Target, a pyruvate kinase C-terminal domain-containing protein from Bacteroidota (possibly one domain of a longer chain): MGKYPVRVIESMQKIIAEVEKQEVIYHREHPPVLKTQTFISDSICYNACIMAEQAGVSAIISMTNSGYTAFKLSSHRPKANIFIFTDNRSLLTSLNLLWGVRGFYYNKYESTDQTIADLSERLKNEGLVKEDDLVINIASMPMKERGRTNMLKLSQIS
Starting binder, a nanobody of 123 residues: QVQLVESGGGLVQAGGSLRLSCAASGFNRSILEMGWYRQAPGKEREFVAAIFLFFFITYYADSVKGRFTISRDNAKNTVYLQMNSLKPEDTAVYYCAVDDDPDDEFGDSTEYWGQGTQVTVSS

Modelled complex:
């Protein structure tokens, strides 16, 4: 960090102490709108929340630097925990102030399967998921290409 | 072309109020965060207040908490800083800052700054 992007560091340090919380009431009666540029990502987020309820998953796990994706996922208010891994520090700050959402810093970029395994192991080691839990992973695939969320994977923690 | 236009600065007596505005235009991506920083002569630029636009979360520096309120115009990409109970130590150039939101899951936010508006609080 150079001396001129002090804003990011200072914001992260101060948000823990200084937040005024505003809640947004949201309902699941707003399914994705066809022919939008975000339709695929919106559909994945919407249907991940439906599947999480139906399958009784303990967690929805997302790797995203996008506030839009984080908002679309969290706005459906799923009962499952939402765990978001990101290297966008501004987003990470806001995530840790939301109910039902926990943000984690992550900057290791690997294959989709290796990343999913790494995130699952980290969450298991922190006691946030358990062996045999069902979880949903959402991501942009392939992870090395730029794009919005287009993948949903239902998995069992091993 | 991205533009951030601050307005509302000026001279005010201690104990008075001012309302700053920052109008954002020309963005091709959504805005993640808008905020205010200030720089007094001979000092480093310091954080004042910010709002995360997706989550409607506001936050403030300790020195302004309870006196300043950041808010948003729902109809515009405009953010306001209501500054009440102003003190001489609030004298500074106030800058609007914006982080945009990446349009893919692995992108970076880009940081933008306005040219600043002077606030002077006299005794």

Both chains are numbered sequentially along the sequences shown. Every structure here, and every gain or loss in binding, came out of a computation; none was measured at the bench.

The starting nanobody met the target on two fronts. Its CDR2 was greasy: Phe52, Phe54, Phe55 and Ile57 lay against target helices, touching Gly67, Tyr68, Ala70, Phe71, Thr93, Ser94, Leu97 and Leu98. Its CDR3 was mostly acidic and polar. There, binder Asp101 hydrogen-bonded around target Ser66 to Tyr68, Asp104 formed a salt bridge with target Arg146, and Glu105 sat in a dense polar network with target Thr64, Thr69 and Thr149. Binder Phe106 filled a patch made by target Met63, Tyr109, Ser140 and Met143, and binder Ser109 hydrogen-bonded to target Asn88. This was the first working design.

The first design carried F54I + E105P + S109G. Its predicted binding was far weaker, and the working design stayed in place. Phe54 had covered target Gly67, Tyr68 and Phe71, Glu105 had anchored the polar network, and Ser109 had held Asn88. The model found no reliable placement for the replacements. Proline's side chain cannot hydrogen-bond as glutamate's does, which may have contributed, but the three substitutions were not separated.

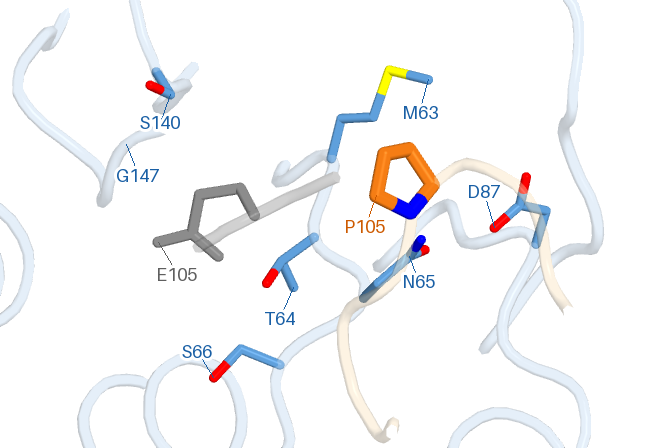
E105P, laid onto the earlier design's pose, near target Thr64, Asn65, Ser66, Ser140 and Gly147; the old side chain is gray, the new one orange and the target's residues blue. Dashes in these pictures mark polar contacts in a single prediction; the description keeps to bonds found in a majority of the models.

F52W was made alone in CDR2. It underperformed the working design in silico, which was kept. Phe52 had rested on target Thr93 and Ser94; Trp52 touched Ser94 and Leu97 instead, and the whole pose shifted. The larger ring probably did not fit the original placement.

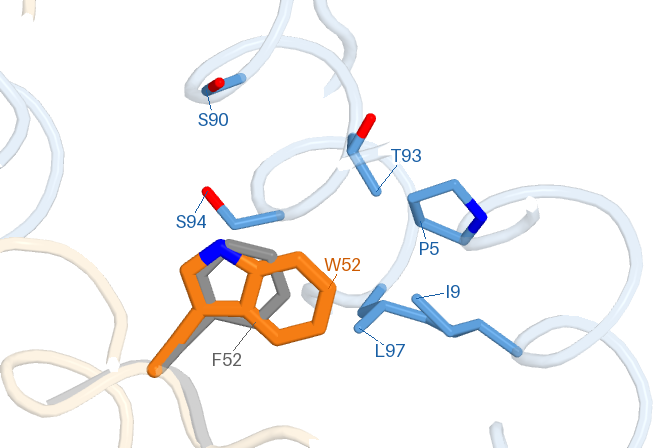
F52W, with the old binder laid onto the new pose, near target Ser90, Thr93, Ser94 and Leu97.

E105L, again a single substitution, was predicted to weaken binding greatly, so the working design did not change. Glu105 had hydrogen-bonded to target Thr64, Thr69 and Thr149 while lying against Ser140 and Arg148. With leucine there, the model gave no dependable pose. Leucine has neither charge nor hydrogen-bonding groups in its side chain, a likely reason for the loss in this polar pocket.

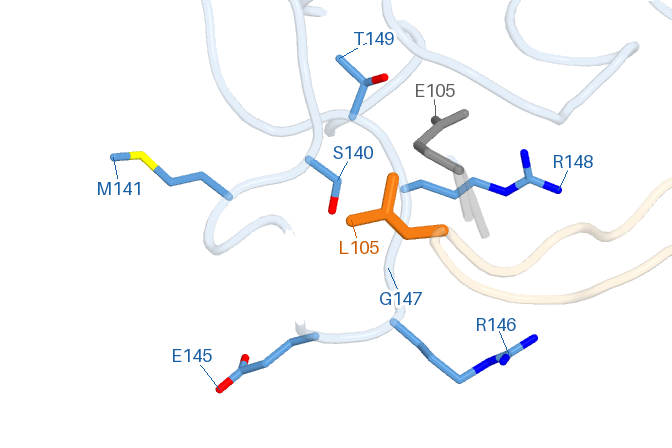
E105L, laid onto the earlier design's pose, near target Ser140, Arg146, Gly147, Arg148 and Thr149.

E33D + F106Y + G107D joined one change in CDR1 to two in CDR3. Affinity was expected to fall sharply, and the working design held. Glu33 had only grazed target Ser90, Phe106 had filled the patch around Met63 and Met143, and Gly107 had made a backbone hydrogen bond to target Asn65. None of the new residues could be placed with confidence, and the contacts do not show which one did the harm.

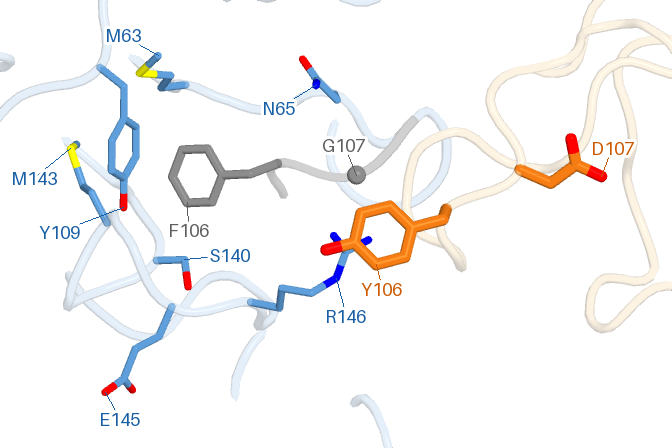
F106Y and G107D, laid onto the earlier design's pose, near target Met63, Asn65, Tyr109, Met143 and Arg146.

E111Y changed a CDR3 residue that had no lasting contact with the target. Even so, predicted binding was much weaker, and the working design was retained. The model could not settle the tyrosine's position, and the contacts offer no explanation.

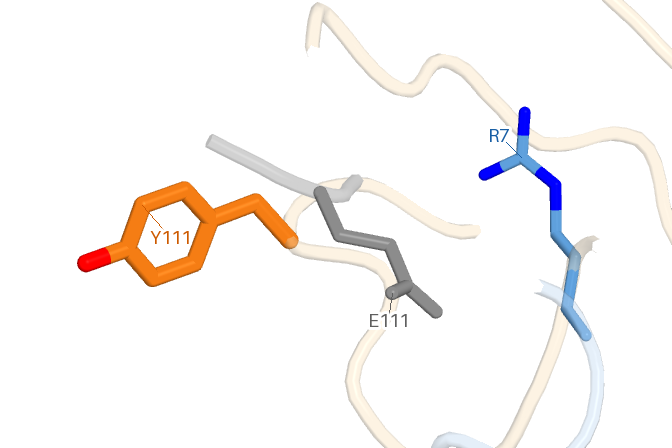
E111Y, laid onto the earlier design's pose, near target Arg7.

F54I + V98F + S109F was expected to reduce affinity severely, leaving the working design as it was. Phe54 had covered target Gly67, Tyr68 and Phe71, and Ser109 had bonded to Asn88, while Val98 had made no steady contact. No trustworthy pose emerged. Isoleucine lacks the flat ring that had lain against two target aromatics, which may have mattered, though the other two changes cloud the picture.

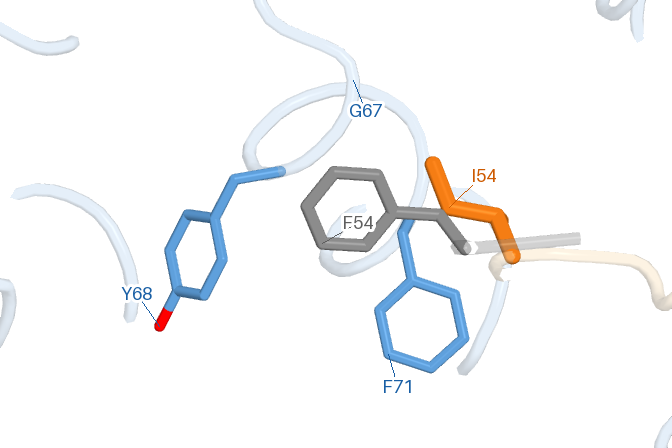
F54I, laid onto the earlier design's pose, near target Gly67, Tyr68 and Phe71.

E105D + F106Y altered two neighbors in CDR3. The pair underperformed by a wide margin in silico, and the working design remained. Asp105 kept the negative charge of the glutamate that had held target Thr64, Thr69 and Thr149. Tyr106 replaced a phenylalanine that had lain against target Met63 and Met143. The added hydroxyl may have suited that largely hydrophobic patch poorly, but the pair was never split and its pose was unreliable.

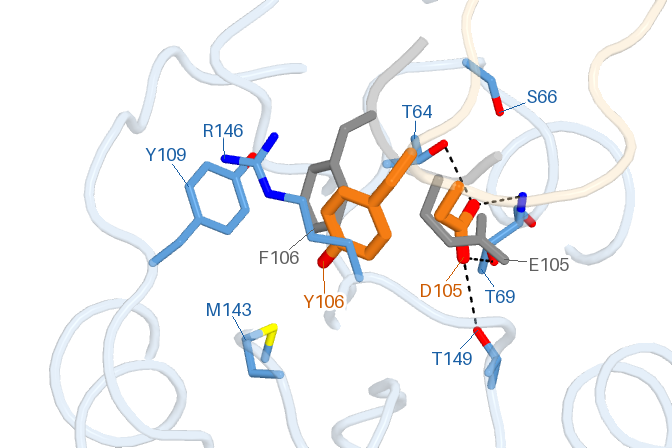
E105D and F106Y, near target Thr64, Thr69, Tyr109, Met143 and Arg146.

D101P, made alone, was predicted to weaken binding drastically; the working design stood. Asp101 had hydrogen-bonded to target Ser66 and to the backbone of Gly67 and Tyr68. Proline has no polar side chain to replace those bonds, a plausible cause of the loss, and the model no longer placed this residue with confidence.

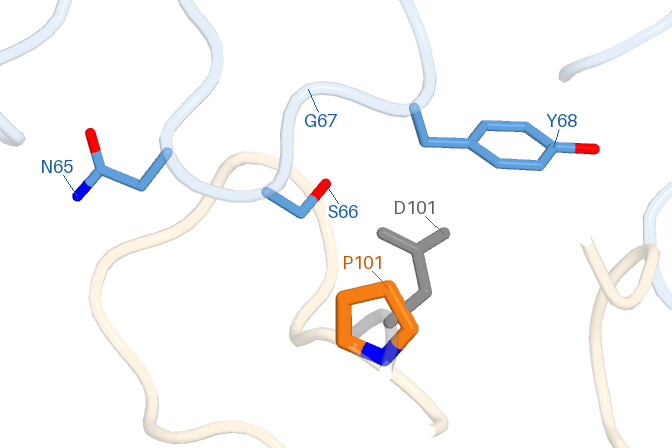
D101P, near target Asn65, Ser66, Gly67 and Tyr68.

S109P was another single change in CDR3. Predicted binding became far weaker, and the working design was kept. Ser109 had hydrogen-bonded to target Asn88. Proline lacks the hydroxyl, which probably cost that bond, and no firm pose was found.

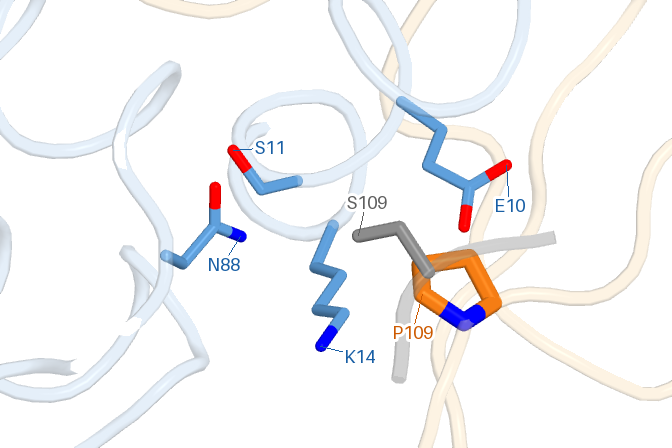
S109P, near target Glu10, Ser11, Lys14 and Asn88.

E105D + G107D came out level with the working design in predicted binding, so it was not carried forward. Asp105 kept its hydrogen bonds to target Thr64 and Thr149 but lost the one to Thr69. Asp107 kept the backbone hydrogen bond to target Asn65 and added a salt bridge with Arg146. The pose shifted, and elsewhere binder Asp101 let go of Ser66 while Phe106 left Met63. Gains and losses may simply have offset each other.

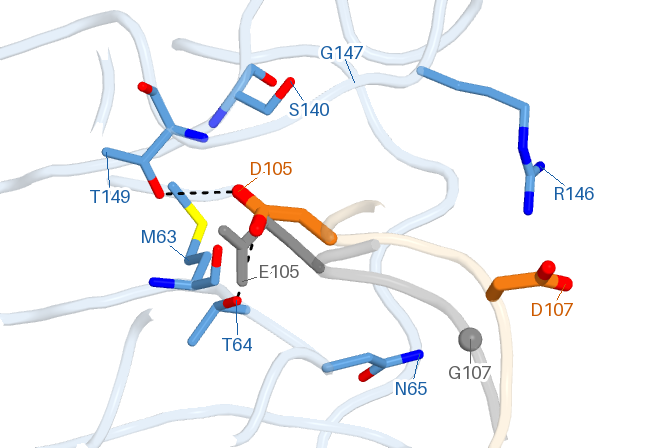
E105D and G107D, near target Thr64, Asn65, Ser140, Arg146 and Thr149.

F56L + F106M outperformed the working design in silico and replaced it. Phe56 had made no steady contact, and Leu56 only brushed target Val19 and Glu23. Met106 touched Met63, Asn65, Met143 and Arg146 more lightly than the phenylalanine had touched its patch. The clearer gains lay elsewhere: binder Glu33 formed a salt bridge with target Lys3, Tyr37 moved against Lys3, and Tyr59 reached Met12. That new charge pairing may have helped, but neither substitution can be credited on its own.

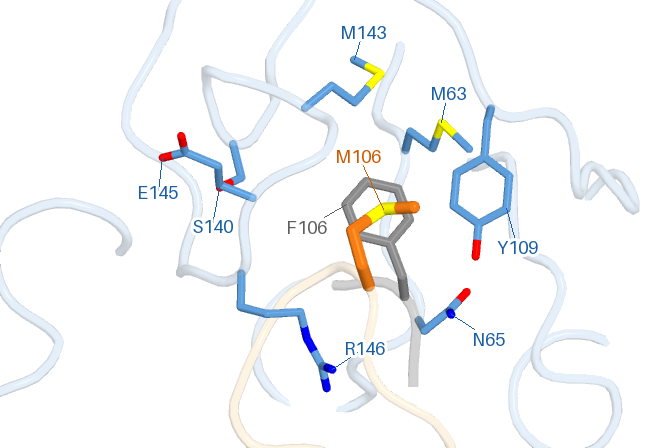
F106M, near target Met63, Asn65, Tyr109, Met143 and Arg146.

L32Y + F55D + D104T was tried on this new working design. Its predicted binding was far weaker, and it was set aside. Leu32 had lain against target Leu91, Phe55 had sat among Ala70, Phe71, Ser94 and Leu98, and Asp104 had paired with Arg146. The model lost its grip on all three positions. A charged aspartate among those hydrophobic residues is a likely contributor, though not an isolated one.

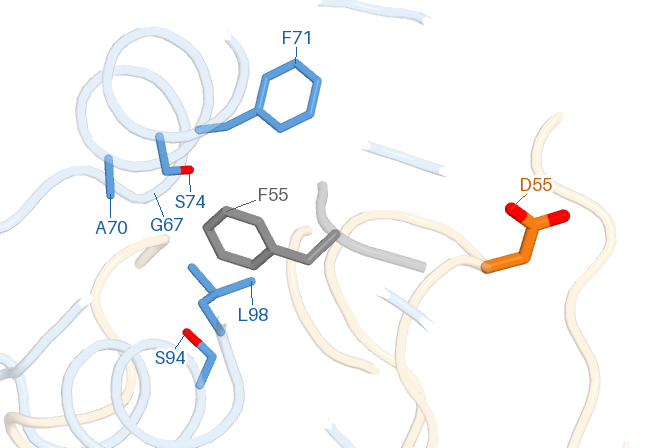
F55D, laid onto the earlier design's pose, near target Ala70, Phe71, Ser74, Ser94 and Leu98.

L32R + Y59F + S109T was expected to reduce affinity by a large amount, so the working design stayed. Arg32 still touched target Leu91 and gained a hydrogen bond to Ser90, and Thr109 kept the bond to Asn88. Tyr59 had hydrogen-bonded to target Tyr4 and lain against Met12, Thr93 and Leu97; Phe59 met only Ile15. The pose shifted, and binder Glu33 lost its salt bridge with Lys3, a loss of charge pairing that may account for part of the drop.

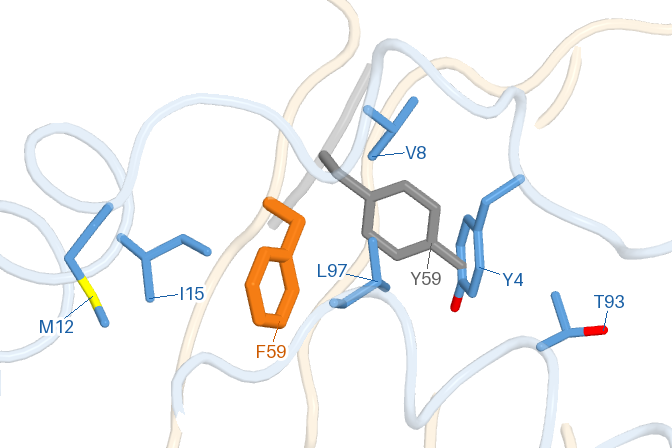
Y59F, near target Tyr4, Met12, Ile15, Thr93 and Leu97.

F55W + Y59M + E105D was predicted to strengthen binding and became the working design. Trp55 kept the contacts of Phe55, added target Leu91 and Leu95, and hydrogen-bonded to Ser74. Met59 gave up the hydrogen bond to Tyr4 and the contact with Leu97 but gained Val8. Asp105 preserved nearly all of the glutamate's network. The larger aromatic surface of Trp55 probably helped, although the three changes arrived together.

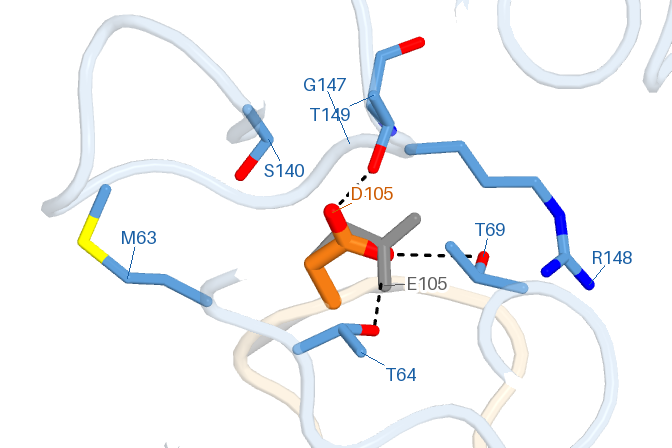
E105D, near target Thr64, Thr69, Ser140, Arg148 and Thr149.

E33Y + W55F + D105P underperformed the working design heavily in silico and was dropped. Glu33 had paired with target Lys3 and hydrogen-bonded to Tyr4 and Ser90, Trp55 had filled its hydrophobic pocket, and Asp105 had held Thr64, Thr69 and Thr149. No reliable pose was found. Tyrosine carries no negative charge to pair with Lys3, one possible factor among the three changes.

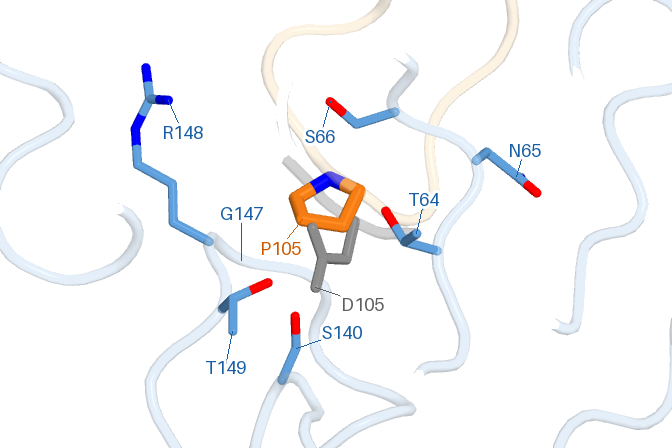
D105P, near target Thr64, Asn65, Ser140, Arg148 and Thr149.

F52Y + I57L + D103E was predicted to bind much more weakly, and the working design was unchanged. Phe52 had rested on target Thr93, Ser94 and Leu97, Ile57 on Leu97 and Leu98, and Asp103 had made a backbone hydrogen bond to Arg148. All three replacements resemble the originals, yet none was placed confidently. The contacts do not explain so large a drop.

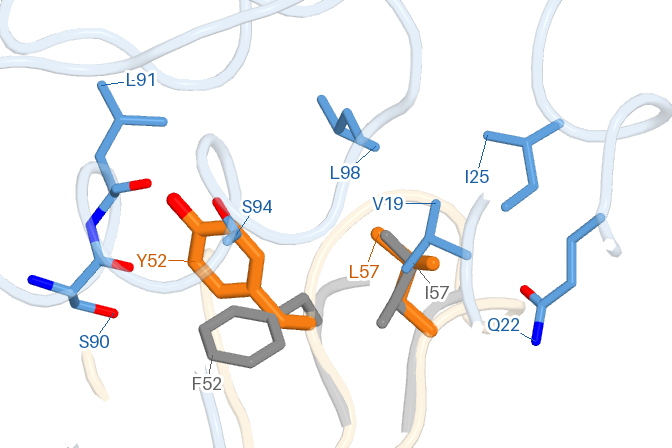
F52Y and I57L, laid onto the earlier design's pose, near target Ser90, Leu91, Ser94 and Leu98.

F52Y + D105S was also expected to lower affinity steeply, so the working design held. Phe52 had the same three target neighbors as before, and Asp105 its polar network with Thr64, Thr69, Arg148 and Thr149. The pose was again unreliable. Serine gives up aspartate's negative charge, which may have weakened the hold near Arg148, but F52Y came along with it.

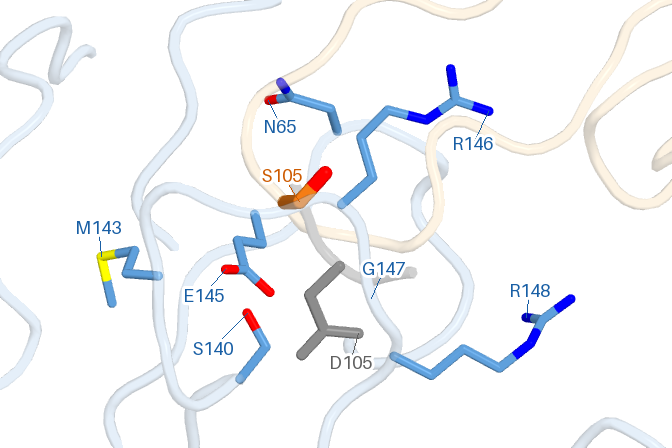
D105S, near target Asn65, Ser140, Arg146, Gly147 and Arg148.

F52W returned, alone, on the much-changed background. This time it was predicted to strengthen binding, and it became the working design. Trp52 kept target Thr93, Ser94 and Leu97, added Tyr4, and hydrogen-bonded to both the side chain and the backbone of Ser90. Binder Met59 lost Met12, and Asp105 exchanged its bond to Thr69 for one to the backbone of Ser140. Unlike phenylalanine, tryptophan can hydrogen-bond through its ring, which probably helped here.

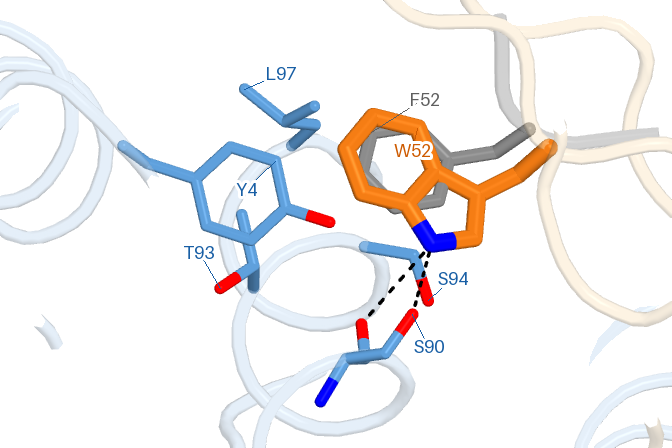
F52W, near target Tyr4, Ser90, Thr93, Ser94 and Leu97.

That F52W design was the best overall, with predicted binding far stronger than the starting nanobody's. It differed from the start by F52W, F55W, F56L, Y59M, E105D and F106M: QVQLVESGGGLVQAGGSLRLSCAASGFNRSILEMGWYRQAPGKEREFVAAIWLFWLITMYADSVKGRFTISRDNAKNTVYLQMNSLKPEDTAVYYCAVDDDPDDDMGDSTEYWGQGTQVTVSS

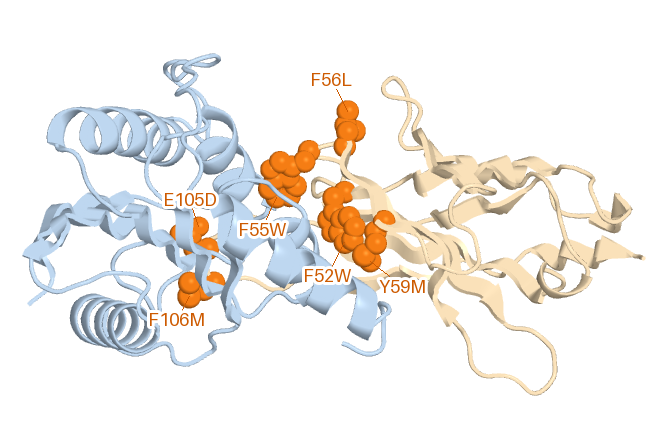
The whole final complex, with the target in pale blue, the binder in pale orange, and the side chains that differ from the start as orange spheres.

The predictions favor a binder that sets broad aromatic side chains against this target's helices and short acidic ones against its polar loops. In CDR2, position 55 faces a hydrophobic pocket around target Ala70, Phe71 and Leu98. Tryptophan appeared there in an improved design, and aspartate in a much poorer one, each alongside other changes. Position 52 also suits an aromatic, but tryptophan scored worse on the starting background and better on the later one, so it should be judged in context. Tyrosine at 52 appeared only in poor combinations. Phe54 is worth keeping, since both designs with isoleucine there fell far behind, though neither isolated it.

In CDR3, position 105 needs a polar, acidic side chain. Leucine alone was predicted to be very harmful, and proline and serine appeared only in failing combinations. Aspartate worked within the best design, though its own effect was never isolated. Asp101 and Ser109 should be kept as hydrogen-bonding residues, because proline alone at either was predicted to cost a great deal. Position 106 seems to prefer a side chain without a hydroxyl: methionine was part of an improvement, and tyrosine part of two large losses.

Charge pairing is worth preserving as well, with binder Glu33 and Asp99 facing target Lys3, Asp62 facing Arg7, and Asp104 facing Arg146. Glu111 is best left alone too. Its replacement by tyrosine was predicted to be very costly, for reasons the contacts do not reveal.